Biochemist: The target is the outer membrane lipoprotein LptE/RlpB from Tepidiphilus.

Target sequence: MPEPSLRSVSRRRLLLAAAGLTLAGCGFRPRGMAGLGAPTVQINNVPRTSPLGRAIARRLAGSETRWVEPPEAAELRLDILSYREERDILSLTPDGKVREYLIRASLRFRVLDKEGQELLPATELSAERDYSYDDNLITAREKEEMLLYDDMRQQLVDQMFLMIGRTIASRK

Starting minibinder: SAEARRQREIKRNRKKFLRERSRIRHSGSPRAAAEIEAAYARMRPFLEREGEGEKFDLLNELLNQ

Modelled complex:
């Protein structure tokens, strides 16, 4: 056997190639990388500039899925059937002032393929948060509420994307 | 600890009522107001600490505006 070191060299090249592949892959796994499992989506009934539209756009950024509009054909159609945000009084102080709020966001959607076949029927997701209200900290509490709504919107968009992605993956 | 447990249970039941109220309110039912009143009546014993009835009644009035 005139080449005893060839096996050693080949194994080293395989290890270096494997290491290179893993290093090249490390930058592609931020939490926003998974899209819908399709290259293009048309999203209906939500303006891009709305709070929900911005959350969707943020979720799509850096993923494989592009938000497209006619005349560009889309592989998926996402219909936002309804979106609502509610605030309810959860408790009062003894003198009748608000002590706690409960806030809720609700999202109803469906998904069709490019032929108009329903991939996901109308589905509703919701999120809620409660927070304490304090008359002495009114500005801070209003800012907290805004942040909680932003968080809930992102949570619902993430949950919706996971459901759609699982549905698409299961059909392949 | 018994008091803290009781407070957590009341809060859990209040959240449950508010979820049901939201569902009824957005159901499209022409009888939504009556259905909400019936839900409140069924759940009222679980929504209040003893001696807090007036406070929760006020909360329910505010939530039905």

Structural biologist: All structures and binding effects here are predicted from modelled interfaces, not measured.

Biochemist: The first variant changes the binder's R to A at position 14, R to K at 19, S to P at 22 and R to K at 25. Is binding diminished?

Structural biologist: Yes, greatly, in the prediction, and no reliable complex emerges. In the parent, these first-helix residues meet the target's strands: R14 touches L90, R19 and R25 form salt bridges with E128 and E86, and S22 hydrogen-bonds to E86. Proline may disrupt the helix, but no edit is isolated.

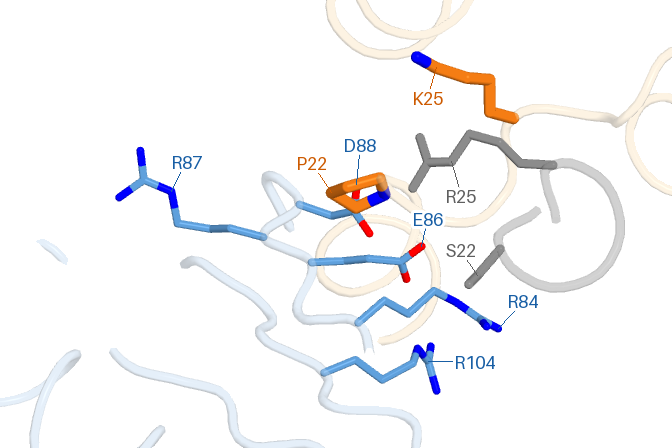
R25K and S22P overlaid on the parent's pose near target R84, E86, D88 and R104, with old side chains gray, new ones orange and target residues blue. Throughout, dashed lines are the polar contacts of just the one model drawn; the description keeps to bonds found in a majority of the models.

Biochemist: Briefly, L to Q at position 63?

Structural biologist: Little predicted effect, so the parent stays. This third-helix leucine rests against target D88 and I89. Glutamine hydrogen-bonds to D88 and the I89 backbone, and binder R14 also reaches that backbone. The polar gains may just offset the lost hydrophobic contact.

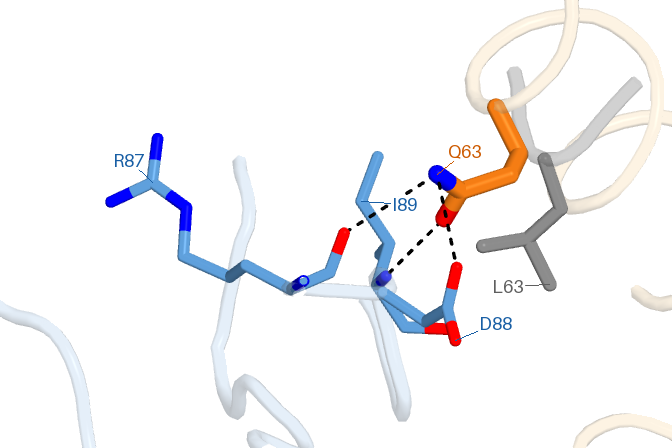
L63Q beside target R87, D88 and I89.

Biochemist: With K to I at position 15, does it bind more tightly than the parent?

Structural biologist: Yes, it is predicted to, and this becomes the parent. Isoleucine keeps lysine's contacts with target L90 and L102 but gives up the salt bridge to D130; binder R21's bridge to target D88 also goes. A hydrophobic side chain presumably suits those leucines enough to compensate.

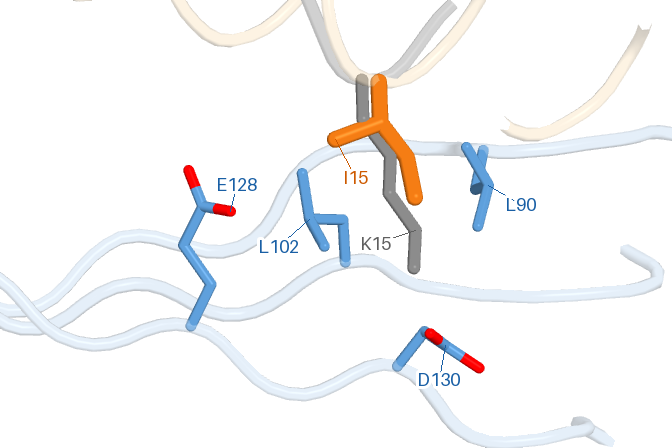
K15I with target L90, L102, E128 and D130.

Biochemist: After A to Q at position 41, how well does it bind?

Structural biologist: About as well as before, by prediction, and the edit is not kept. Neither residue at this second-helix position steadily touches the target. Binder K11 and I15 slip off target L90 without evident cost.

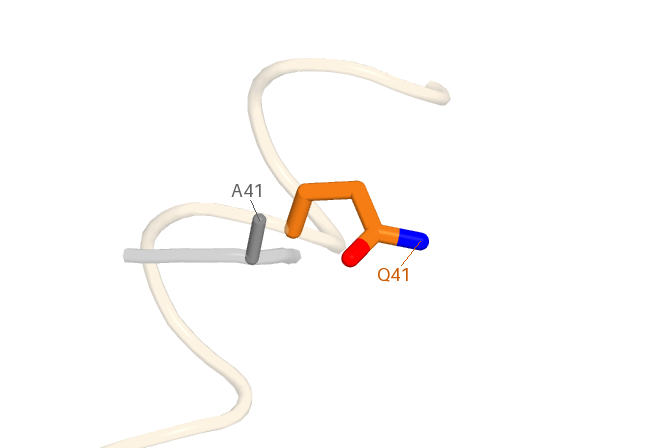
A41Q, with no target residue close enough to draw.

Biochemist: Are R to E at position 14, L to M at 18, S to A at 22 and H to N at 26 likely to hurt?

Structural biologist: Yes, predicted binding falls sharply, with no dependable placement. In the parent, R14 hydrogen-bonds to the target's L90 backbone, L18 lies against D88, L90 and L102, S22 bonds to E86 and R104, and H26 to R84. Alanine cannot make serine's bonds, though any of these edits could contribute.

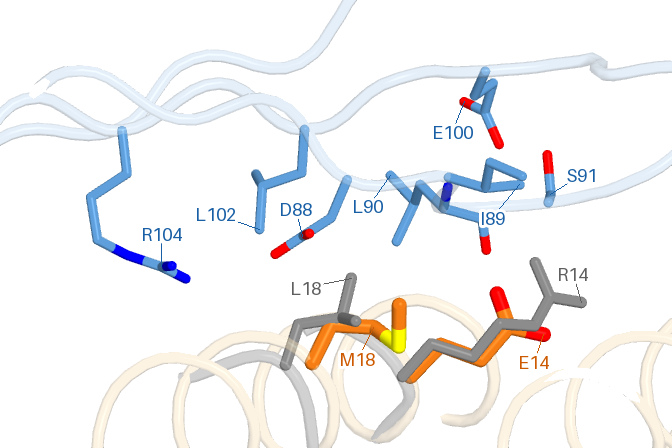
L18M and R14E overlaid on the parent's pose near target D88, I89, L90 and L102.

Biochemist: Does S to D at position 22 alone diminish binding?

Structural biologist: Yes, severely in the model, which finds no convincing complex. Serine's small hydroxyl bonds to both the acidic E86 and the basic R104 of the target. Aspartate might suit R104, but it probably repels E86 and nearby D88.

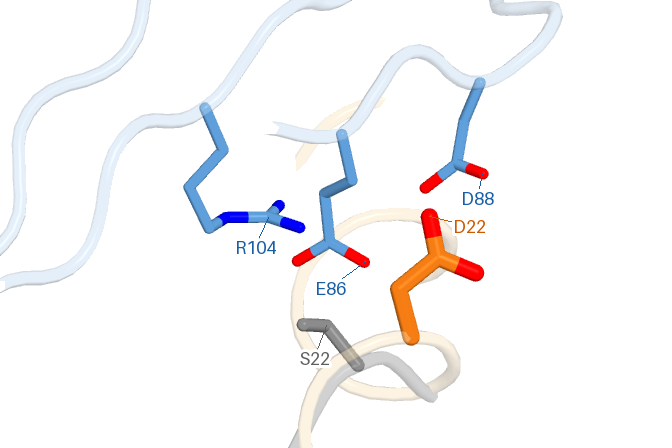
S22D overlaid on the parent's pose beside target E86, D88 and R104.

Biochemist: What about K to Q at position 11, I to V at 15, R to K at 19 and L to Y at 58?

Structural biologist: They greatly impair predicted binding and leave the pose uncertain. Glutamine lacks the charge that pairs K11 with target E100 and D130. The other edits alter residues touching target L90, L102, E128 and L92, so the cause is unresolved.

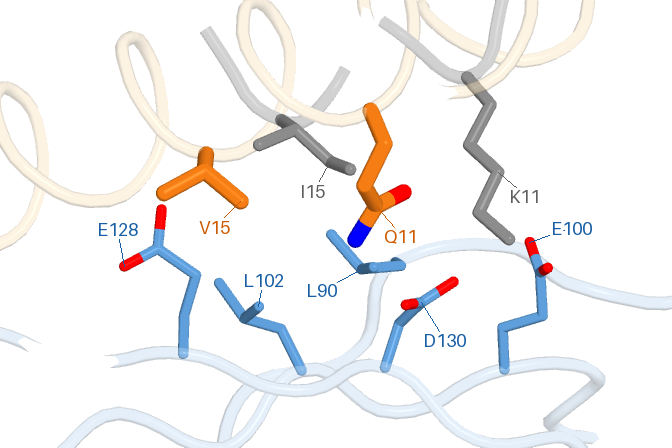
K11Q and I15V near target L90, E100, L102 and D130.

Biochemist: Is binding tighter with I to K at position 15, R to D at 31, L to K at 59 and N to S at 64?

Structural biologist: No, it is predicted to be far weaker, without a trustworthy pose. Binder R31 and N64 have no steady target contacts. Position 15 reverts to the less favored lysine, and another charge replaces L59, which rests on target I89 and L90. Charging that hydrophobic patch is a plausible cause, though not isolated.

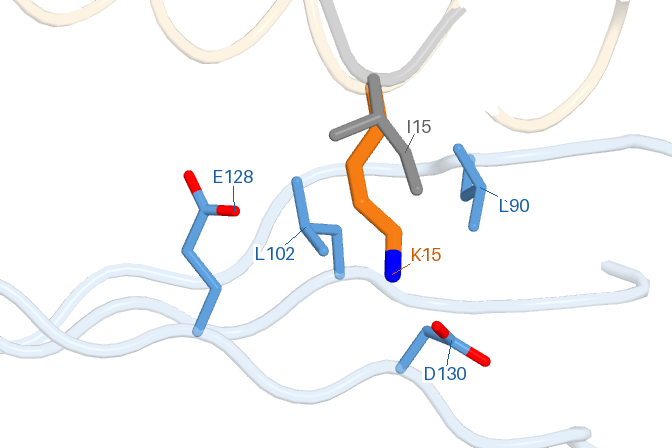
I15K overlaid on the parent's pose near target L90, L102 and D130.

Biochemist: How does it bind after E to A at position 9, R to A at 12, E to D at 52 and N to Q at 60?

Structural biologist: Far less well, the prediction says, and no clear binding mode remains. None of these binder residues steadily touches the target, so the contacts don't explain it.

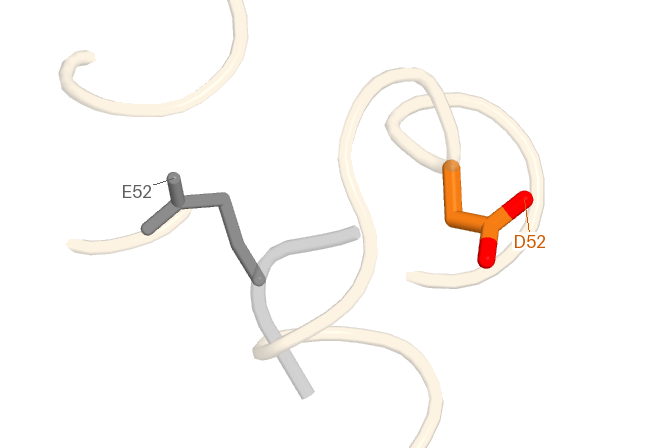
E52D overlaid on the parent's pose, with no target residue within drawing range.

Biochemist: Would H to L at position 26 hurt the interaction?

Structural biologist: Yes, a large loss is predicted, with no settled pose. Histidine hydrogen-bonds to target R84 and lies against R84 and E86. Leucine cannot make that bond and probably fits these charged neighbors poorly.

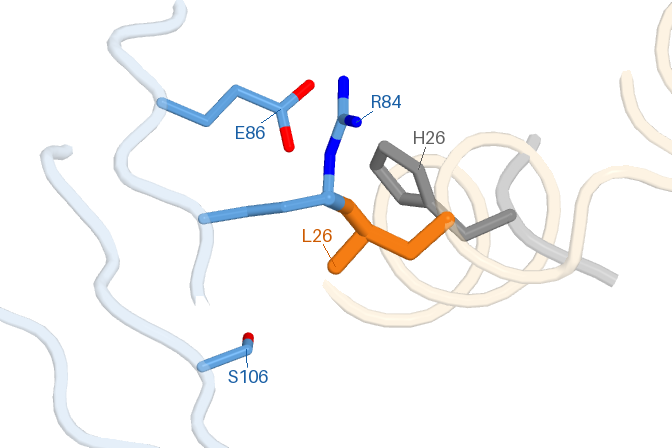
H26L near target R84, E86 and S106.

Biochemist: Is binding diminished by L to K at position 58?

Structural biologist: No, the model has it enhanced, and this variant becomes the parent. Both side chains touch target L92 from the third helix. Lysine's carbon chain may preserve the packing while its charge faces water, but the contacts show no clear reason for the gain.

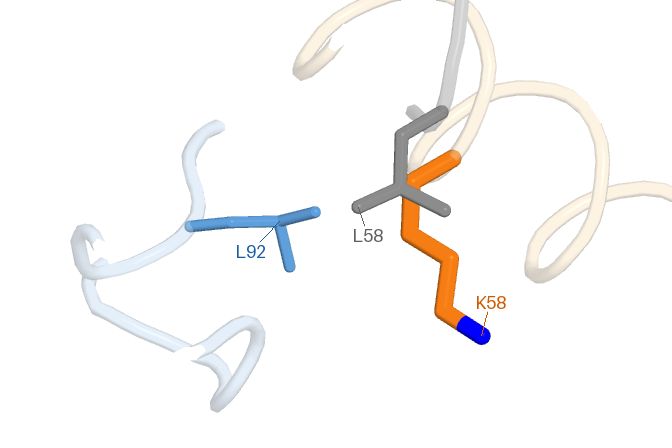
L58K beside target L92.

Biochemist: And R to M at position 21?

Structural biologist: That impairs predicted binding considerably. Arginine only grazes target D88, and methionine makes no steady contact. Farther away, binder K58 loses target L92 and binder L59 loses target L90, so the edit may shift how the third helix sits.

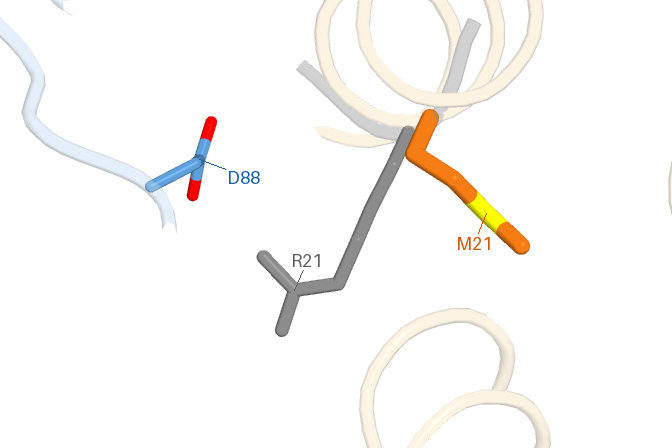
R21M near target D88.

Biochemist: Does it bind more tightly with R to Q at position 14, I to L at 15, R to M at 25 and L to K at 62?

Structural biologist: No, computed binding is much weaker. Binder positions 14, 15 and 62 keep their hydrophobic partners, though 62 now brings a charge to target I89 and L92. Methionine loses R25's salt bridge to target E86, and binder R19 no longer lies against target E128. The lost bridge is a suspect, but is not tested alone.

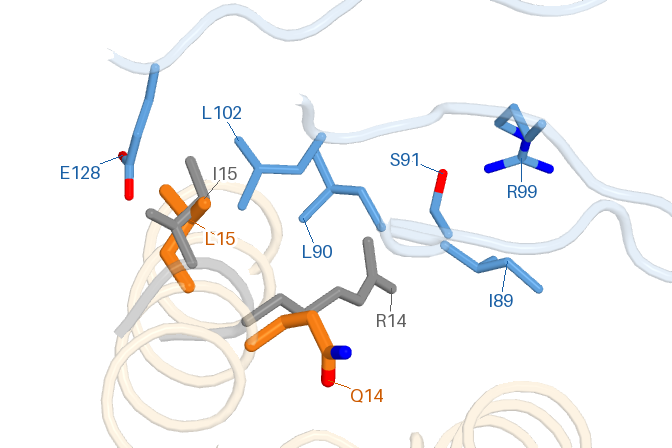
I15L and R14Q near target L90, S91, R99 and L102.

Biochemist: How well does it bind after I to L at position 24?

Structural biologist: Less well, by prediction. Neither side chain steadily contacts the target, and binder K55 actually moves away from the like-charged target R99. The contacts leave this loss unexplained.

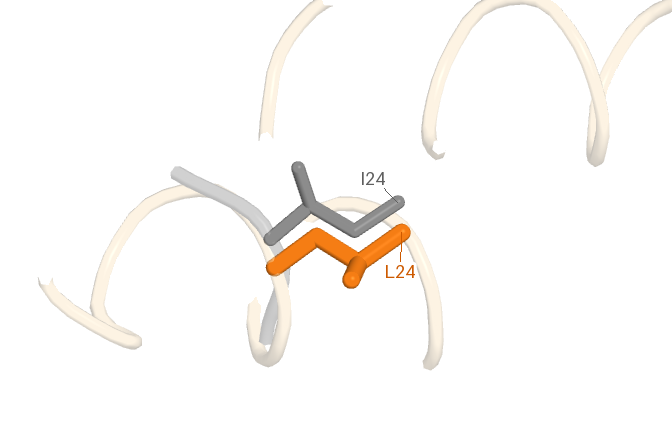
I24L, with no target residue near enough to show.

Biochemist: Is H to D at position 26 likely to hurt?

Structural biologist: Yes, substantially, in the prediction. Aspartate replaces histidine's hydrogen bond to target R84 with a salt bridge, but also sits near target E86. That repulsion, and losing the ring's packing, probably outweigh the new attraction.

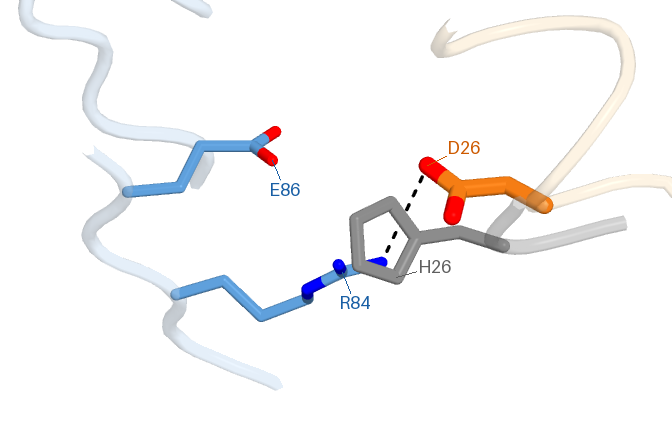
H26D beside target R84 and E86.

Biochemist: Do R to H at position 19, S to Y at 22, H to F at 26 and L to Q at 59 diminish binding?

Structural biologist: Yes, predicted binding drops steeply and the placement becomes unreliable. The edits replace the binder's polar partners for target E128, E86, R104 and R84, plus a leucine against target I89 and L90. Tyrosine may crowd serine's site, but the effects cannot be separated.

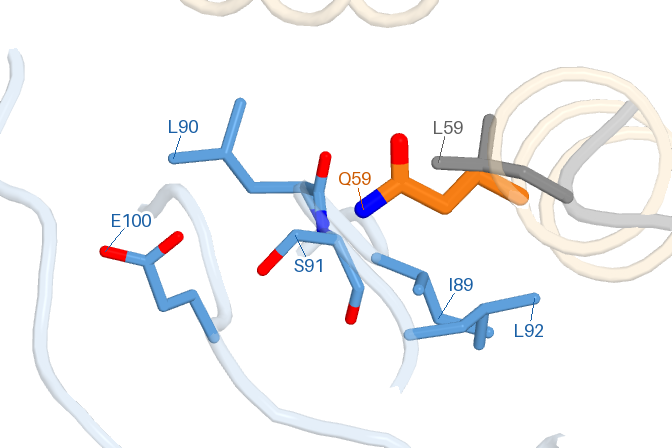
L59Q overlaid on the parent's pose near target I89, L90 and L92.

Biochemist: And H to L at position 26, now on the parent carrying K58?

Structural biologist: It again greatly impairs predicted binding. This time there is a pose: leucine touches target R84, but the hydrogen bond and the contact with target E86 are gone. Packing alone seems insufficient here.

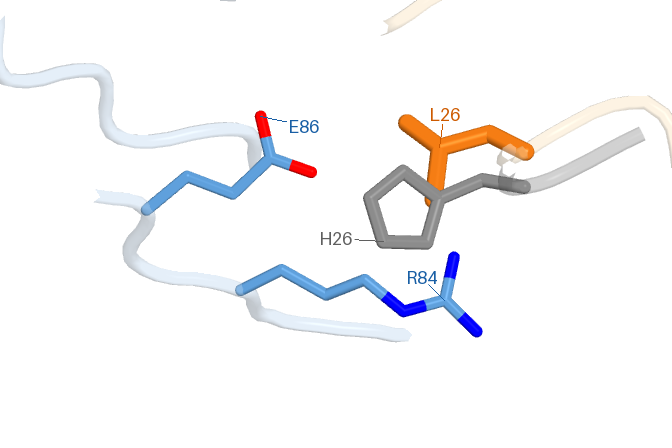
H26L beside target R84 and E86.

Biochemist: Does L to Q at position 18 give tighter binding?

Structural biologist: No, the prediction is far weaker. Glutamine gains a hydrogen bond to the target's I89 backbone and still touches L102, but loses leucine's contacts with D88 and L90. The bond apparently cannot replace hydrophobic packing in the middle of the interface.

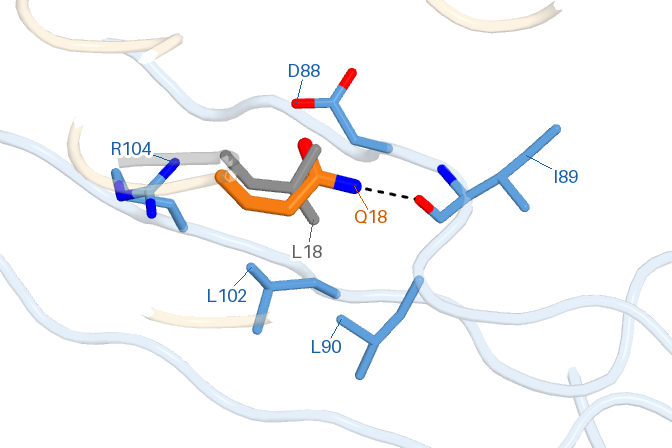
L18Q among target D88, I89, L90 and L102.

Biochemist: How well does it bind after R to Q at position 31, M to H at 43, L to F at 47 and K to L at 55?

Structural biologist: Better than before, the model suggests, and all four are kept. Binder positions 31, 43 and 47 make no steady target contact before or after. Leucine at 55 removes a positive charge near target R99 and brushes L92, T93 and P94, while binder I15 loses target L102. Reduced repulsion may help, but no edit can be credited individually.

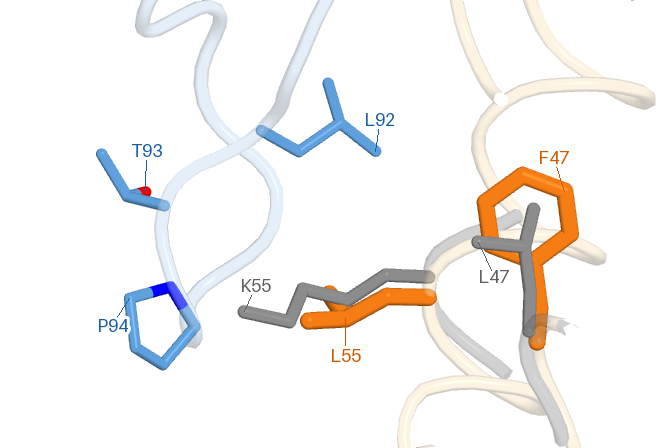
K55L and L47F, with target L92, T93 and P94.

Biochemist: Which design is best overall?

Structural biologist: That last one, which has a confidently modelled interface and is predicted to bind far better than the start. It carries K to I at position 15, L to K at 58, and the edits at 31, 43, 47 and 55.

Final sequence: SAEARRQREIKRNRIKFLRERSRIRHSGSPQAAAEIEAAYARHRPFFEREGEGELFDKLNELLNQ

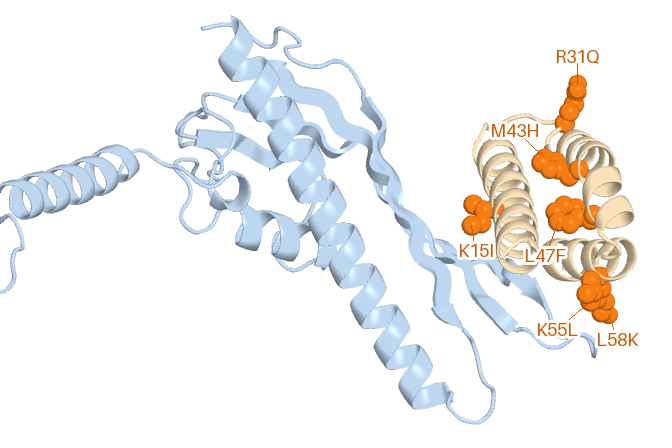
The final complex, with the target pale blue, the binder pale orange and side chains that differ from the start as orange spheres.

Biochemist: What does this target want from a binder?

Structural biologist: The predictions favor hydrophobic contact with its strand residues I89, L90, L92 and L102, flanked by matched polar groups. On the binder's first helix, single edits support leucine at 18, a small hydroxyl at 22 for target E86 and R104, and histidine at 26 for target R84. Isoleucine beats lysine at 15, although it has no steady contact in the final model. Binder K11, R19 and R25 supply positive charges for target E100, D130, E128 and E86, and binder R14 rests on target L90, but these are changed only in groups.

On the third helix, binder L59 and L62 cover target I89, with L62 also reaching L92. Lysine is favored over leucine at 58, and 63 tolerates glutamine.

The predictions argue against acidic residues near target E86, glutamine at binder position 18, and leucine at 26. They also caution against assuming that binder residues with little target contact, such as R21 and I24, are free to change.